Client: The target is the acyl-CoA thioester hydrolase YbgC from Gammaproteobacteria: MPESLAEFRLPIRVYVEDTDAGGIVFYANYLKYMERARTELMRSLGFDKPALFDDMQFVVSQVSLKYHSPAILDDQISVTAVLSKASRVTFEMTQHVFRGDELLVEGWVKVACINSTSKRPQGMPKPMFNALTENFNQQA

My starting minibinder is: HSYPGIDLSLQELPMAIEHTAMRISYYFRRYRETGDERYRRFGEQAVRDLRELLRQFIEKLREQQ

Here is the predicted structure of the unmutated complex.
């Protein structure tokens, strides 16, 4: 069994609302699953309340997905979130979708940190940045 | 039943096209494996969806002067 060191995973059940008539998850819904995984990662690091974000929000600025096999209605899938690069105002993650050990979707996302009101760049609160980078700073 | 007239950005179109190609491959494979005509019809719809996505892509490329 491979080690799950430093790899956050979120279990998700595929529901009919996420799928086309043939039962395949629509391409855009993988982005929703990946966003949930990032949200739950931040929760697991202690950032589970809006006040801890100091009026900062995350906005995906770039995304790239590679589809190997479809997730299907009633599948139990897992969505990973692994930090690959970070600064105070952006970060990049590799996020994969698995069914058991089968890789279904490979993903990369770039996230910008912005002020919720002005929409200008705003750095992550320092405790948040430290927690995020300390837990994932091993990939080259 | 067809890929809707959703206006996708020039950046979104390649992802949608790749996903639709995977749908085509999956549904026609399931048709070959099972003989179930529903998979053939789903595969044919995915082909029509791909045609529409390509039409949008060509139009977006023309708009980008």
């Amino acid at each position: 069994m491979p080690e799950s060191l430093a790899e956050f995973r979120l279990p998700i059940r595929v529901y009919v609302e996420d799928t086309d008539a043939g039962g395949i998850v629509f391409y855009a819904n993988y982005l929703k699953y990946m966003e949930r995984a990032r949200t739950e990662l931040m929760r697991s690091l202690g950032f589970d309340k809006p006040a801890l974000f100091d009026d900062m929000q995350f906005v995906v600025s770039q995304v790239s997905l590679k589809y190997h096999s479809p997730a299907i209605l009633d599948d139990q899938i897992s969505v990973t979130a692994v930090l690959s690069k970070a600064s105070r105002v952006t970060f990049e993650m590799t996020q994969h979708v698995f069914r058991g050990d089968e890789l279904l979707v490979e993903g990369w996302v770039k996230v910008a940190c912005i002020n919720s009101t002005s929409k200008r760049p705003q750095g992550m609160p320092k405790p948040m940045f430290n927690a995020l980078t300390e837990n994932f700073n091993q990939q080259a | 039943h067809s890929y809707p007239g959703i206006d996708l950005s020039l950046q979104e179109l390649p992802m949608a096209i790749e996903h639709t190609a995977m749908r085509i491959s999956y549904y026609f494979r399931r048709y070959r494996e099972t003989g179930d005509e529903r998979y053939r019809r789903f595969g044919e719809q995915a082909v029509r969806d791909l045609r529409e996505l390509l039409r949008q892509f060509i139009e977006k490329l023309r708009e980008q002067q």

Consultant: Everything I say about structures and binding comes from computational predictions, not measurements.

Client: The first step is Q11E/E12Q/M15L. In the binder, Q11 has no steady contact, E12 grazes target Y27, and M15 rests on target V63 and L65. Is the change favourable?

Consultant: Neutral, by prediction, so the starting design remains the current lead. L15 keeps target L65 and trades V63 for Y27, plausibly one hydrophobic contact for another.

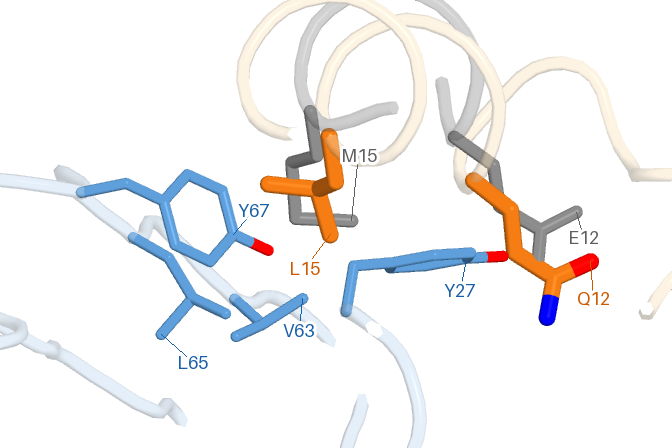
M15L and E12Q near target Y27, V63 and L65, with old side chains gray, new ones orange and target residues blue. The close-ups each come from a single predicted structure, whose polar contacts are dashed; the text counts only contacts that most of the models share.

Client: Next is M15F/E18K/M22A. Besides M15, this replaces binder E18, against target Y67, and M22, across target Y67, S69 and P70. Is it a stronger partner?

Consultant: No, a far weaker one is predicted, with no reliable pose. Alanine probably cannot cover the surface methionine did, but the other changes may share the blame.

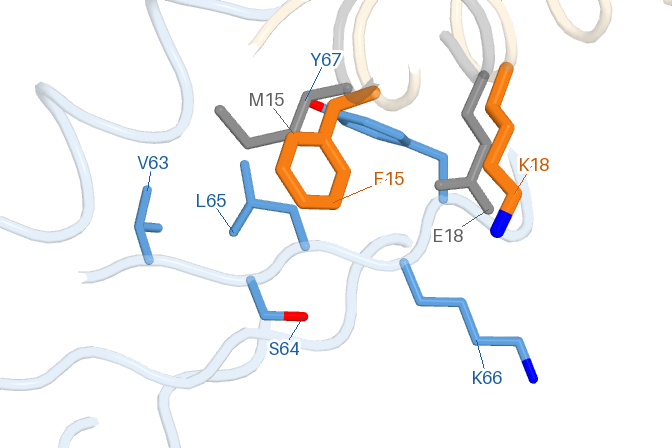
M15F and E18K near target V63, L65 and Y67.

Client: Q11M/E18S/H19W also replaces binder H19, which hydrogen-bonds to the target's V25 backbone and touches its F26, Y27 and Y67. Where does it land?

Consultant: Above the current lead in predicted binding, so all three carry forward. W19 keeps those contacts and adds target D20 and I24, suggesting a larger ring fills this aromatic site better. S18 bonds to the target's Y67 backbone, and M11 reaches its Q62 and V63. Together they apparently outweigh losing binder R23's salt bridge to target D20 and binder Y26's contact with target I72.

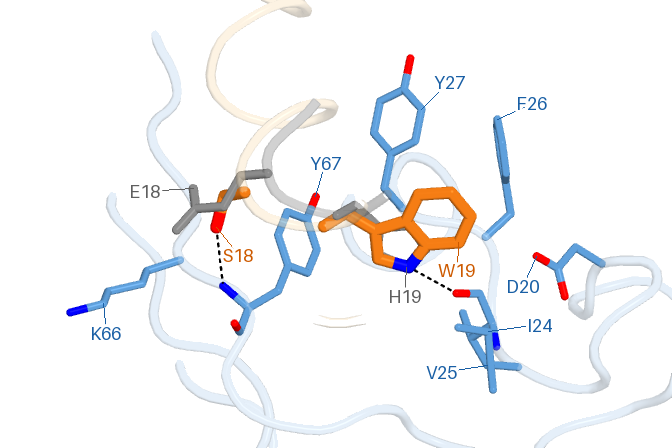
H19W and E18S near target I24, V25, F26, Y27 and Y67.

Client: Now M15E/A16R/R23K. Binder M15 sits among target Y27, L31, V63 and L65, A16 meets target Y27, and R23 meets target I24. Gain, loss or neutral?

Consultant: A predicted loss. The pose shifts, E15 bonds to target S64 but keeps only L65 of its former partners, and R16 loses contact. A charge probably suits that hydrophobic patch poorly.

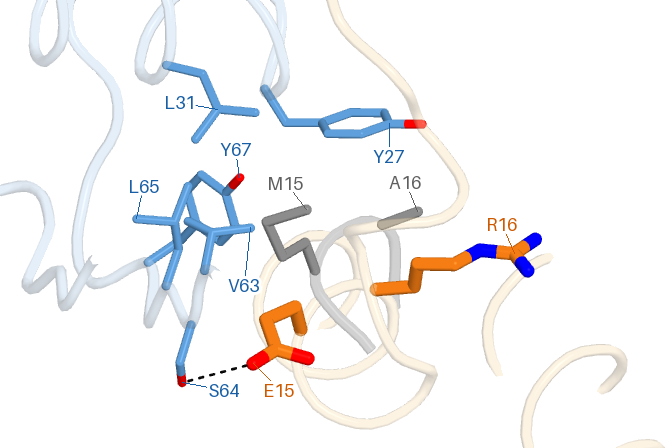
M15E and A16R near target Y27, L31, S64 and L65.

Client: I'm considering ordering I6T/S18F. Binder I6 has no steady contact, while S18 bonds to target Y67. Better or worse?

Consultant: Far worse in the model, with no convincing placement. Losing serine's hydroxyl may matter, though I6T's effect cannot be separated out.

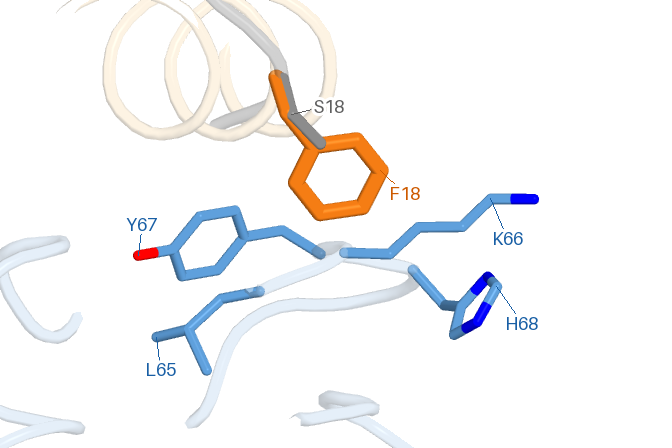
S18F laid onto the earlier pose, near target K66, Y67 and H68.

Client: Neither binder residue in S2G/R29K steadily touches the target. Does this bind better?

Consultant: No, predicted binding is about the same, and the current lead stays. G2 brushes target F26 and Y27, and binder S18's hydrogen bond disappears, so that bond alone seems dispensable.

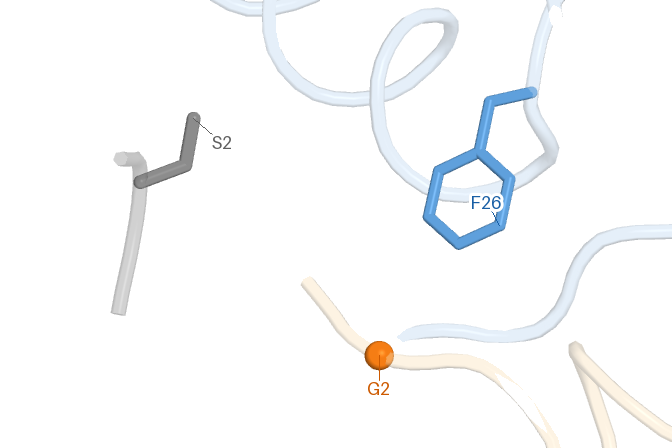
S2G near target F26, with the old binder laid onto the new pose.

Client: In P4V/I6L/Y27R, only binder Y27 has a steady contact, with target G22. Is this favourable?

Consultant: No, it is predicted to be very unfavourable, and no dependable pose emerges. Glycine leaves backbone exposed, which a flat ring may cover better than arginine does.

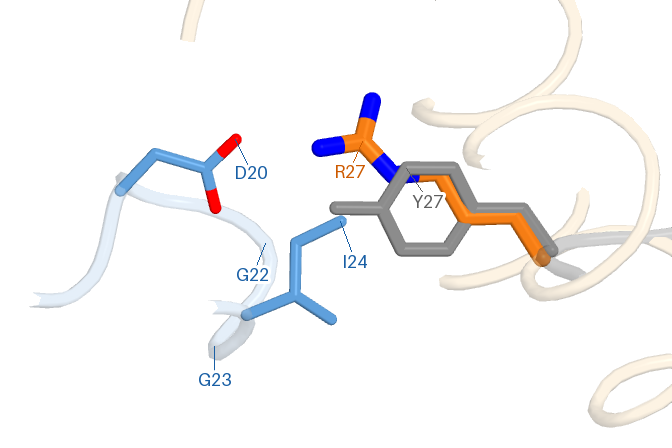
Y27R laid onto the earlier pose, near target D20, G22 and I24.

Client: Take Y3K/E12D/A16S. Binder Y3 has no steady contact, E12 skims target Y27, and A16 rests against it. A stronger partner?

Consultant: No, weaker by prediction. The pose moves, none of the new residues holds a contact, and binder M11 leaves target Q62 and V63. Alanine's small nonpolar side chain may have helped seat the helix.

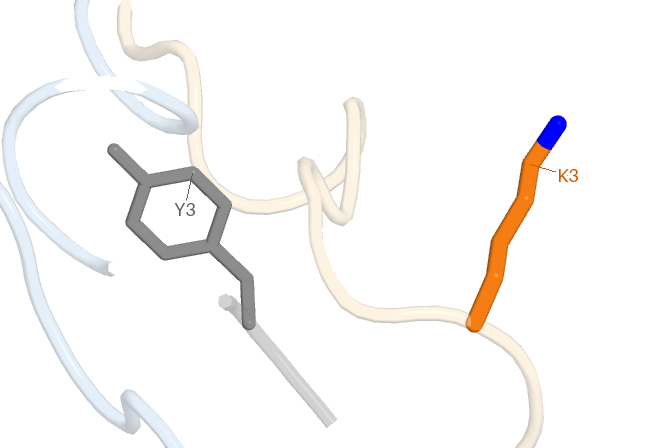
Y3K, with the old binder laid onto the new pose and no target residue close enough to draw.

Client: P4L/Y26R/Y27A removes binder Y26 from target I24 and P70, and binder Y27 from target G22. Where does it land?

Consultant: Far below the current lead in predicted binding, without a trustworthy pose. Removing both rings probably strips much of the cover from these target loops.

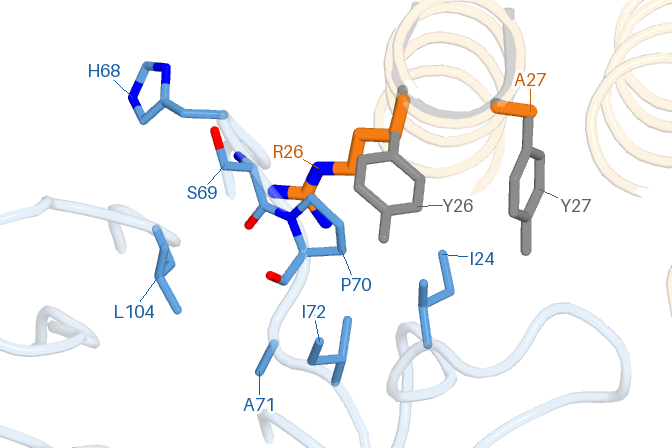
Y26R and Y27A laid onto the earlier pose, near target I24, P70 and I72.

Client: S9T/S25R replaces two binder serines with no steady contacts. Gain, loss or neutral?

Consultant: A predicted gain, and both carry forward. R25 bonds to the target's H68 backbone, while T9 makes no contact and binder M11 loses target Q62. Arginine's reach is the likeliest explanation, though it is not isolated.

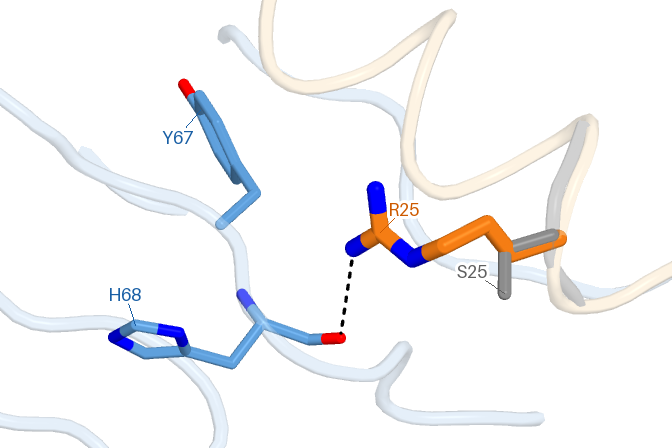
S25R near target Y67 and H68.

Client: Consider H1Y/R23I/F42L. Binder H1 grazes target F26, R23 lies on target I24, and F42 covers target A21 and G22. Better or worse?

Consultant: Predicted binding drops sharply. Y1 settles on target F26, but I23 hardly reaches target I24, L42 loses contact, and binder S18 and R25 lose their hydrogen bonds. Shortening two neighbouring contact residues together may loosen the interface.

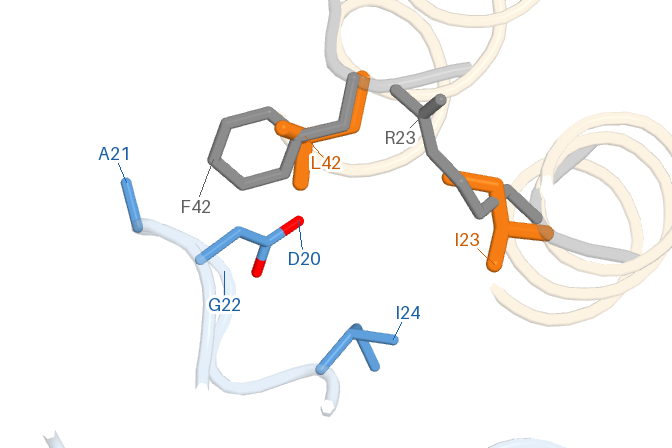
F42L and R23I near target A21, G22 and I24.

Client: W19N/R41E replaces binder W19, which touches target D20, I24, V25, F26, Y27 and Y67, and R41, which has no steady contact. Does it bind better?

Consultant: No, far worse in the model. N19 keeps only target Y27 and Y67, and the pose shifts. Asparagine is probably too small and polar to fill tryptophan's place.

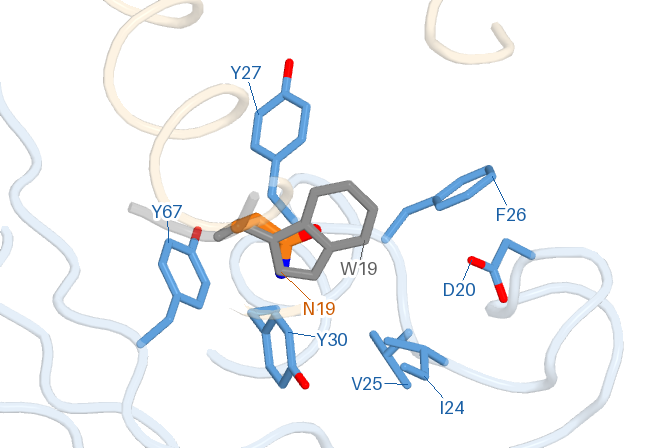
W19N near target I24, V25, F26, Y27 and Y67.

Client: A16K/R25L alters binder A16, against target Y27, and R25, bonded to target H68. Is it favourable?

Consultant: No, unfavourable by prediction. K16 still touches target Y27, but the pose shifts and L25 makes no contact. Leucine's side chain cannot donate arginine's hydrogen bond, and new bonds elsewhere apparently fail to compensate.

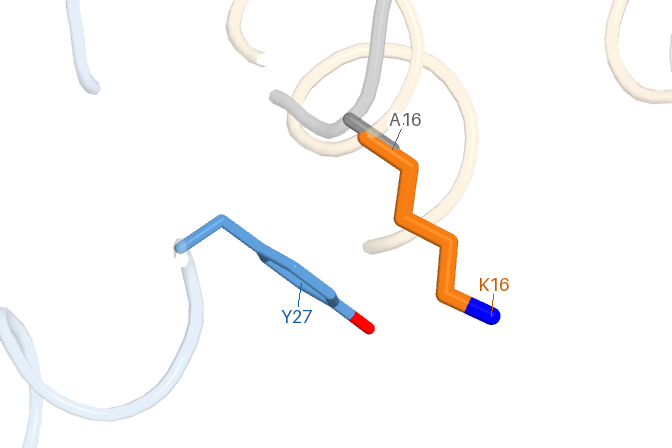
A16K near target Y27.

Client: E12G/Y26W/Y27F changes binder E12, which skims target Y27, and the tyrosines on target I24, P70 and G22. A stronger partner?

Consultant: No, a weaker one is expected. Both new rings keep those contacts, yet binder W19 loses its bond to target V25. The rings, or glycine's flexibility, may subtly disturb the helix.

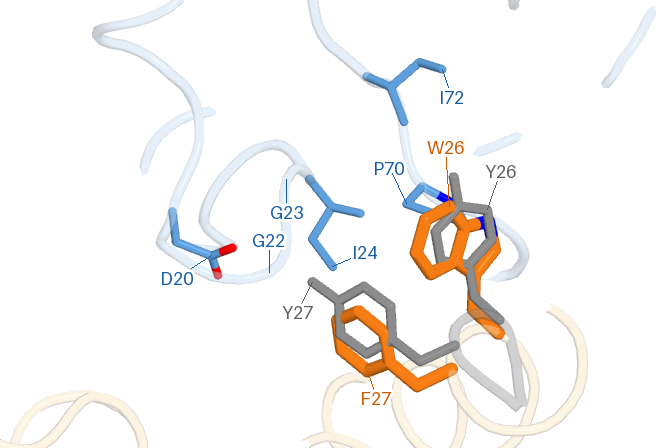
Y26W and Y27F near target G22, I24 and P70.

Client: A16W/S18V/Y27P replaces the binder residues touching target Y27, Y67 and G22, respectively. Where does it land?

Consultant: Far below the current lead by prediction, with no credible pose. Proline tends to break helices, and tryptophan may crowd alanine's spot.

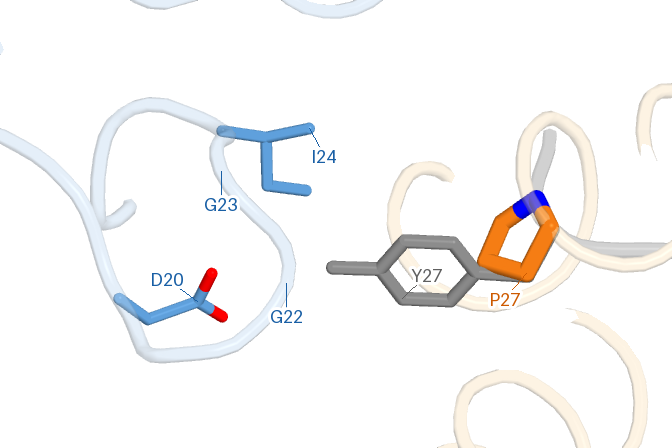
Y27P laid onto the earlier pose, near target D20, G22 and I24.

Client: In L8F/R23F/Y26I, binder L8 brushes target Y27, R23 and Y26 share target I24, and Y26 also touches target P70. Gain, loss or neutral?

Consultant: A large predicted loss, and the placement is uncertain. Hydrophobic character alone seems insufficient around target I24, where shape may also matter.

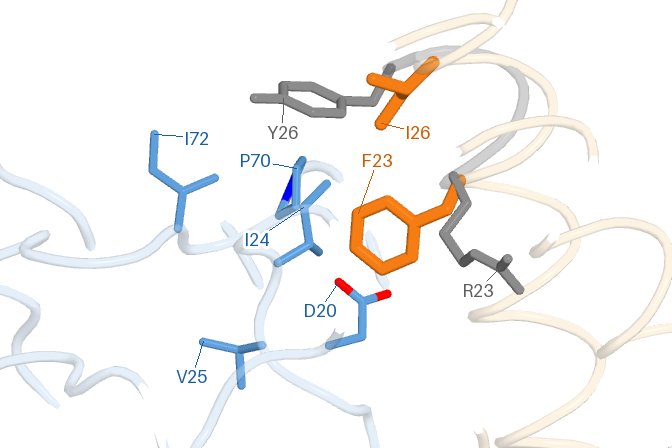
Y26I and R23F near target D20, I24 and P70.

Client: R25Q/Y26R/Y27R replaces the binder residues on target H68, I24, P70 and G22. Better or worse?

Consultant: Much worse in the model, again without a reliable pose. Adjacent arginines probably make poor substitutes for rings on this largely nonpolar surface.

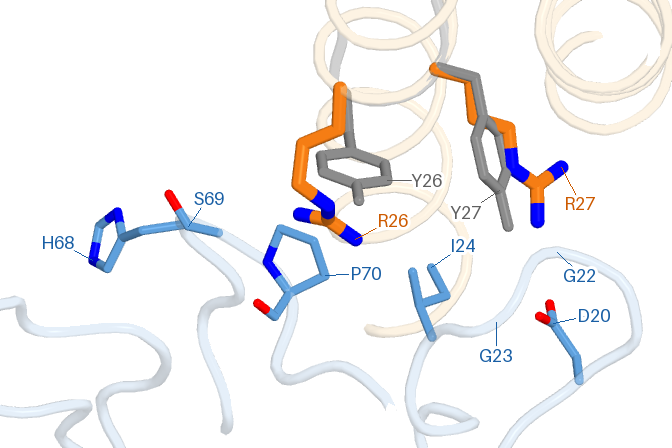
Y27R and Y26R laid onto the earlier pose, near target G22, I24 and P70.

Client: With H1F/M11V/S18W, binder H1 starts out grazing target F26, M11 touching target V63, and S18 bonded to target Y67. Does it bind better?

Consultant: No, worse by prediction. W18 keeps a backbone bond and adds target K66, so bulk can fit there. However, V11 scarcely reaches target V63, F1 loses contact, and binder R25 loses its bond, which together may explain the drop.

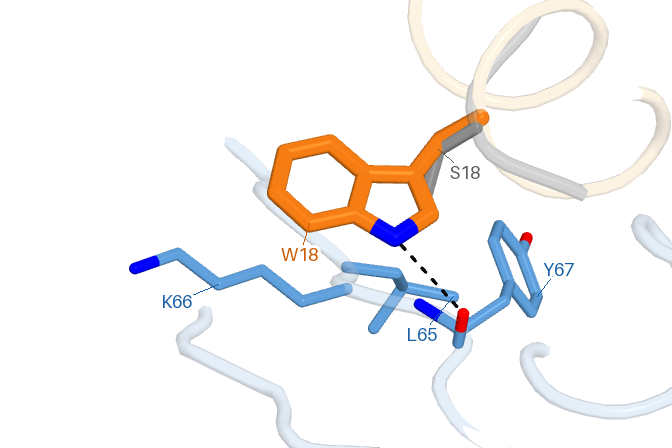
S18W near target L65, K66 and Y67.

Client: In A21E/F42L/E52D, binder A21 and E52 have no steady contacts, and F42 covers target A21 and G22. Is this favourable?

Consultant: Yes, favourable by prediction, and all three are kept. L42 touches only target G22, and E21 and D52 make no steady contact, so the contacts do not explain the gain. F42L also appeared in a much weaker variant, so its context seems to matter.

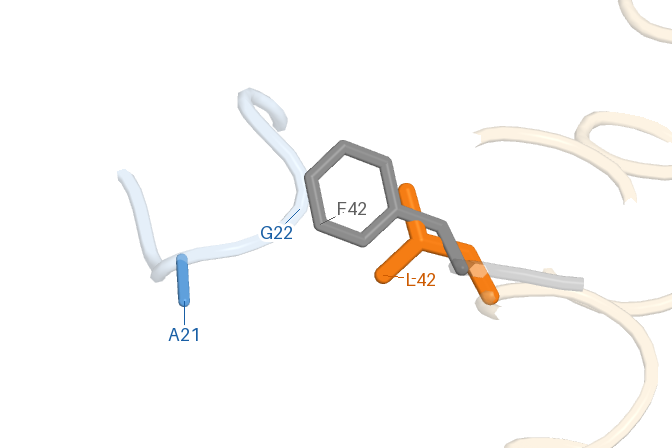
F42L near target A21 and G22.

Client: Which design is best overall?

Consultant: This last one, predicted to bind far better than the start, with a confidently modelled interface. It carries S9T/Q11M/E18S/H19W/A21E/S25R/F42L/E52D: HSYPGIDLTLMELPMAISWTEMRIRYYFRRYRETGDERYRRLGEQAVRDLRDLLRQFIEKLREQQ

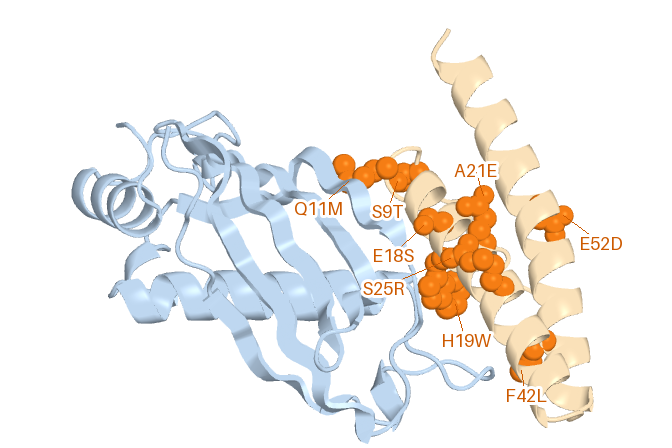
The final complex, with the target pale blue, the binder pale orange and side chains that differ from the start as orange spheres.

Client: What does this target want from a binder?

Consultant: The predictions favor a first helix that covers nonpolar surface and hydrogen-bonds to exposed backbone, although grouped changes leave individual credit uncertain. At its centre, they favor tryptophan at binder position 19, among target I24, F26, Y27 and Y67 and bonded to the V25 backbone. Binder positions 11, 15 and 22 suit long hydrophobic side chains like methionine, running from target V63 to P70, with leucine apparently tolerated at 15.

They also favor binder A16 against target Y27, and binder S18 and R25 for the backbone of target Y67 and H68. Binder R23, Y26 and Y27 cover target G22, I24 and P70, and every variant replacing any of them fares worse. The predictions argue against charge at binder position 15, larger or polar residues at 16, shrinking 19 or 22, proline in the helix, and giving up either tyrosine at 26 and 27.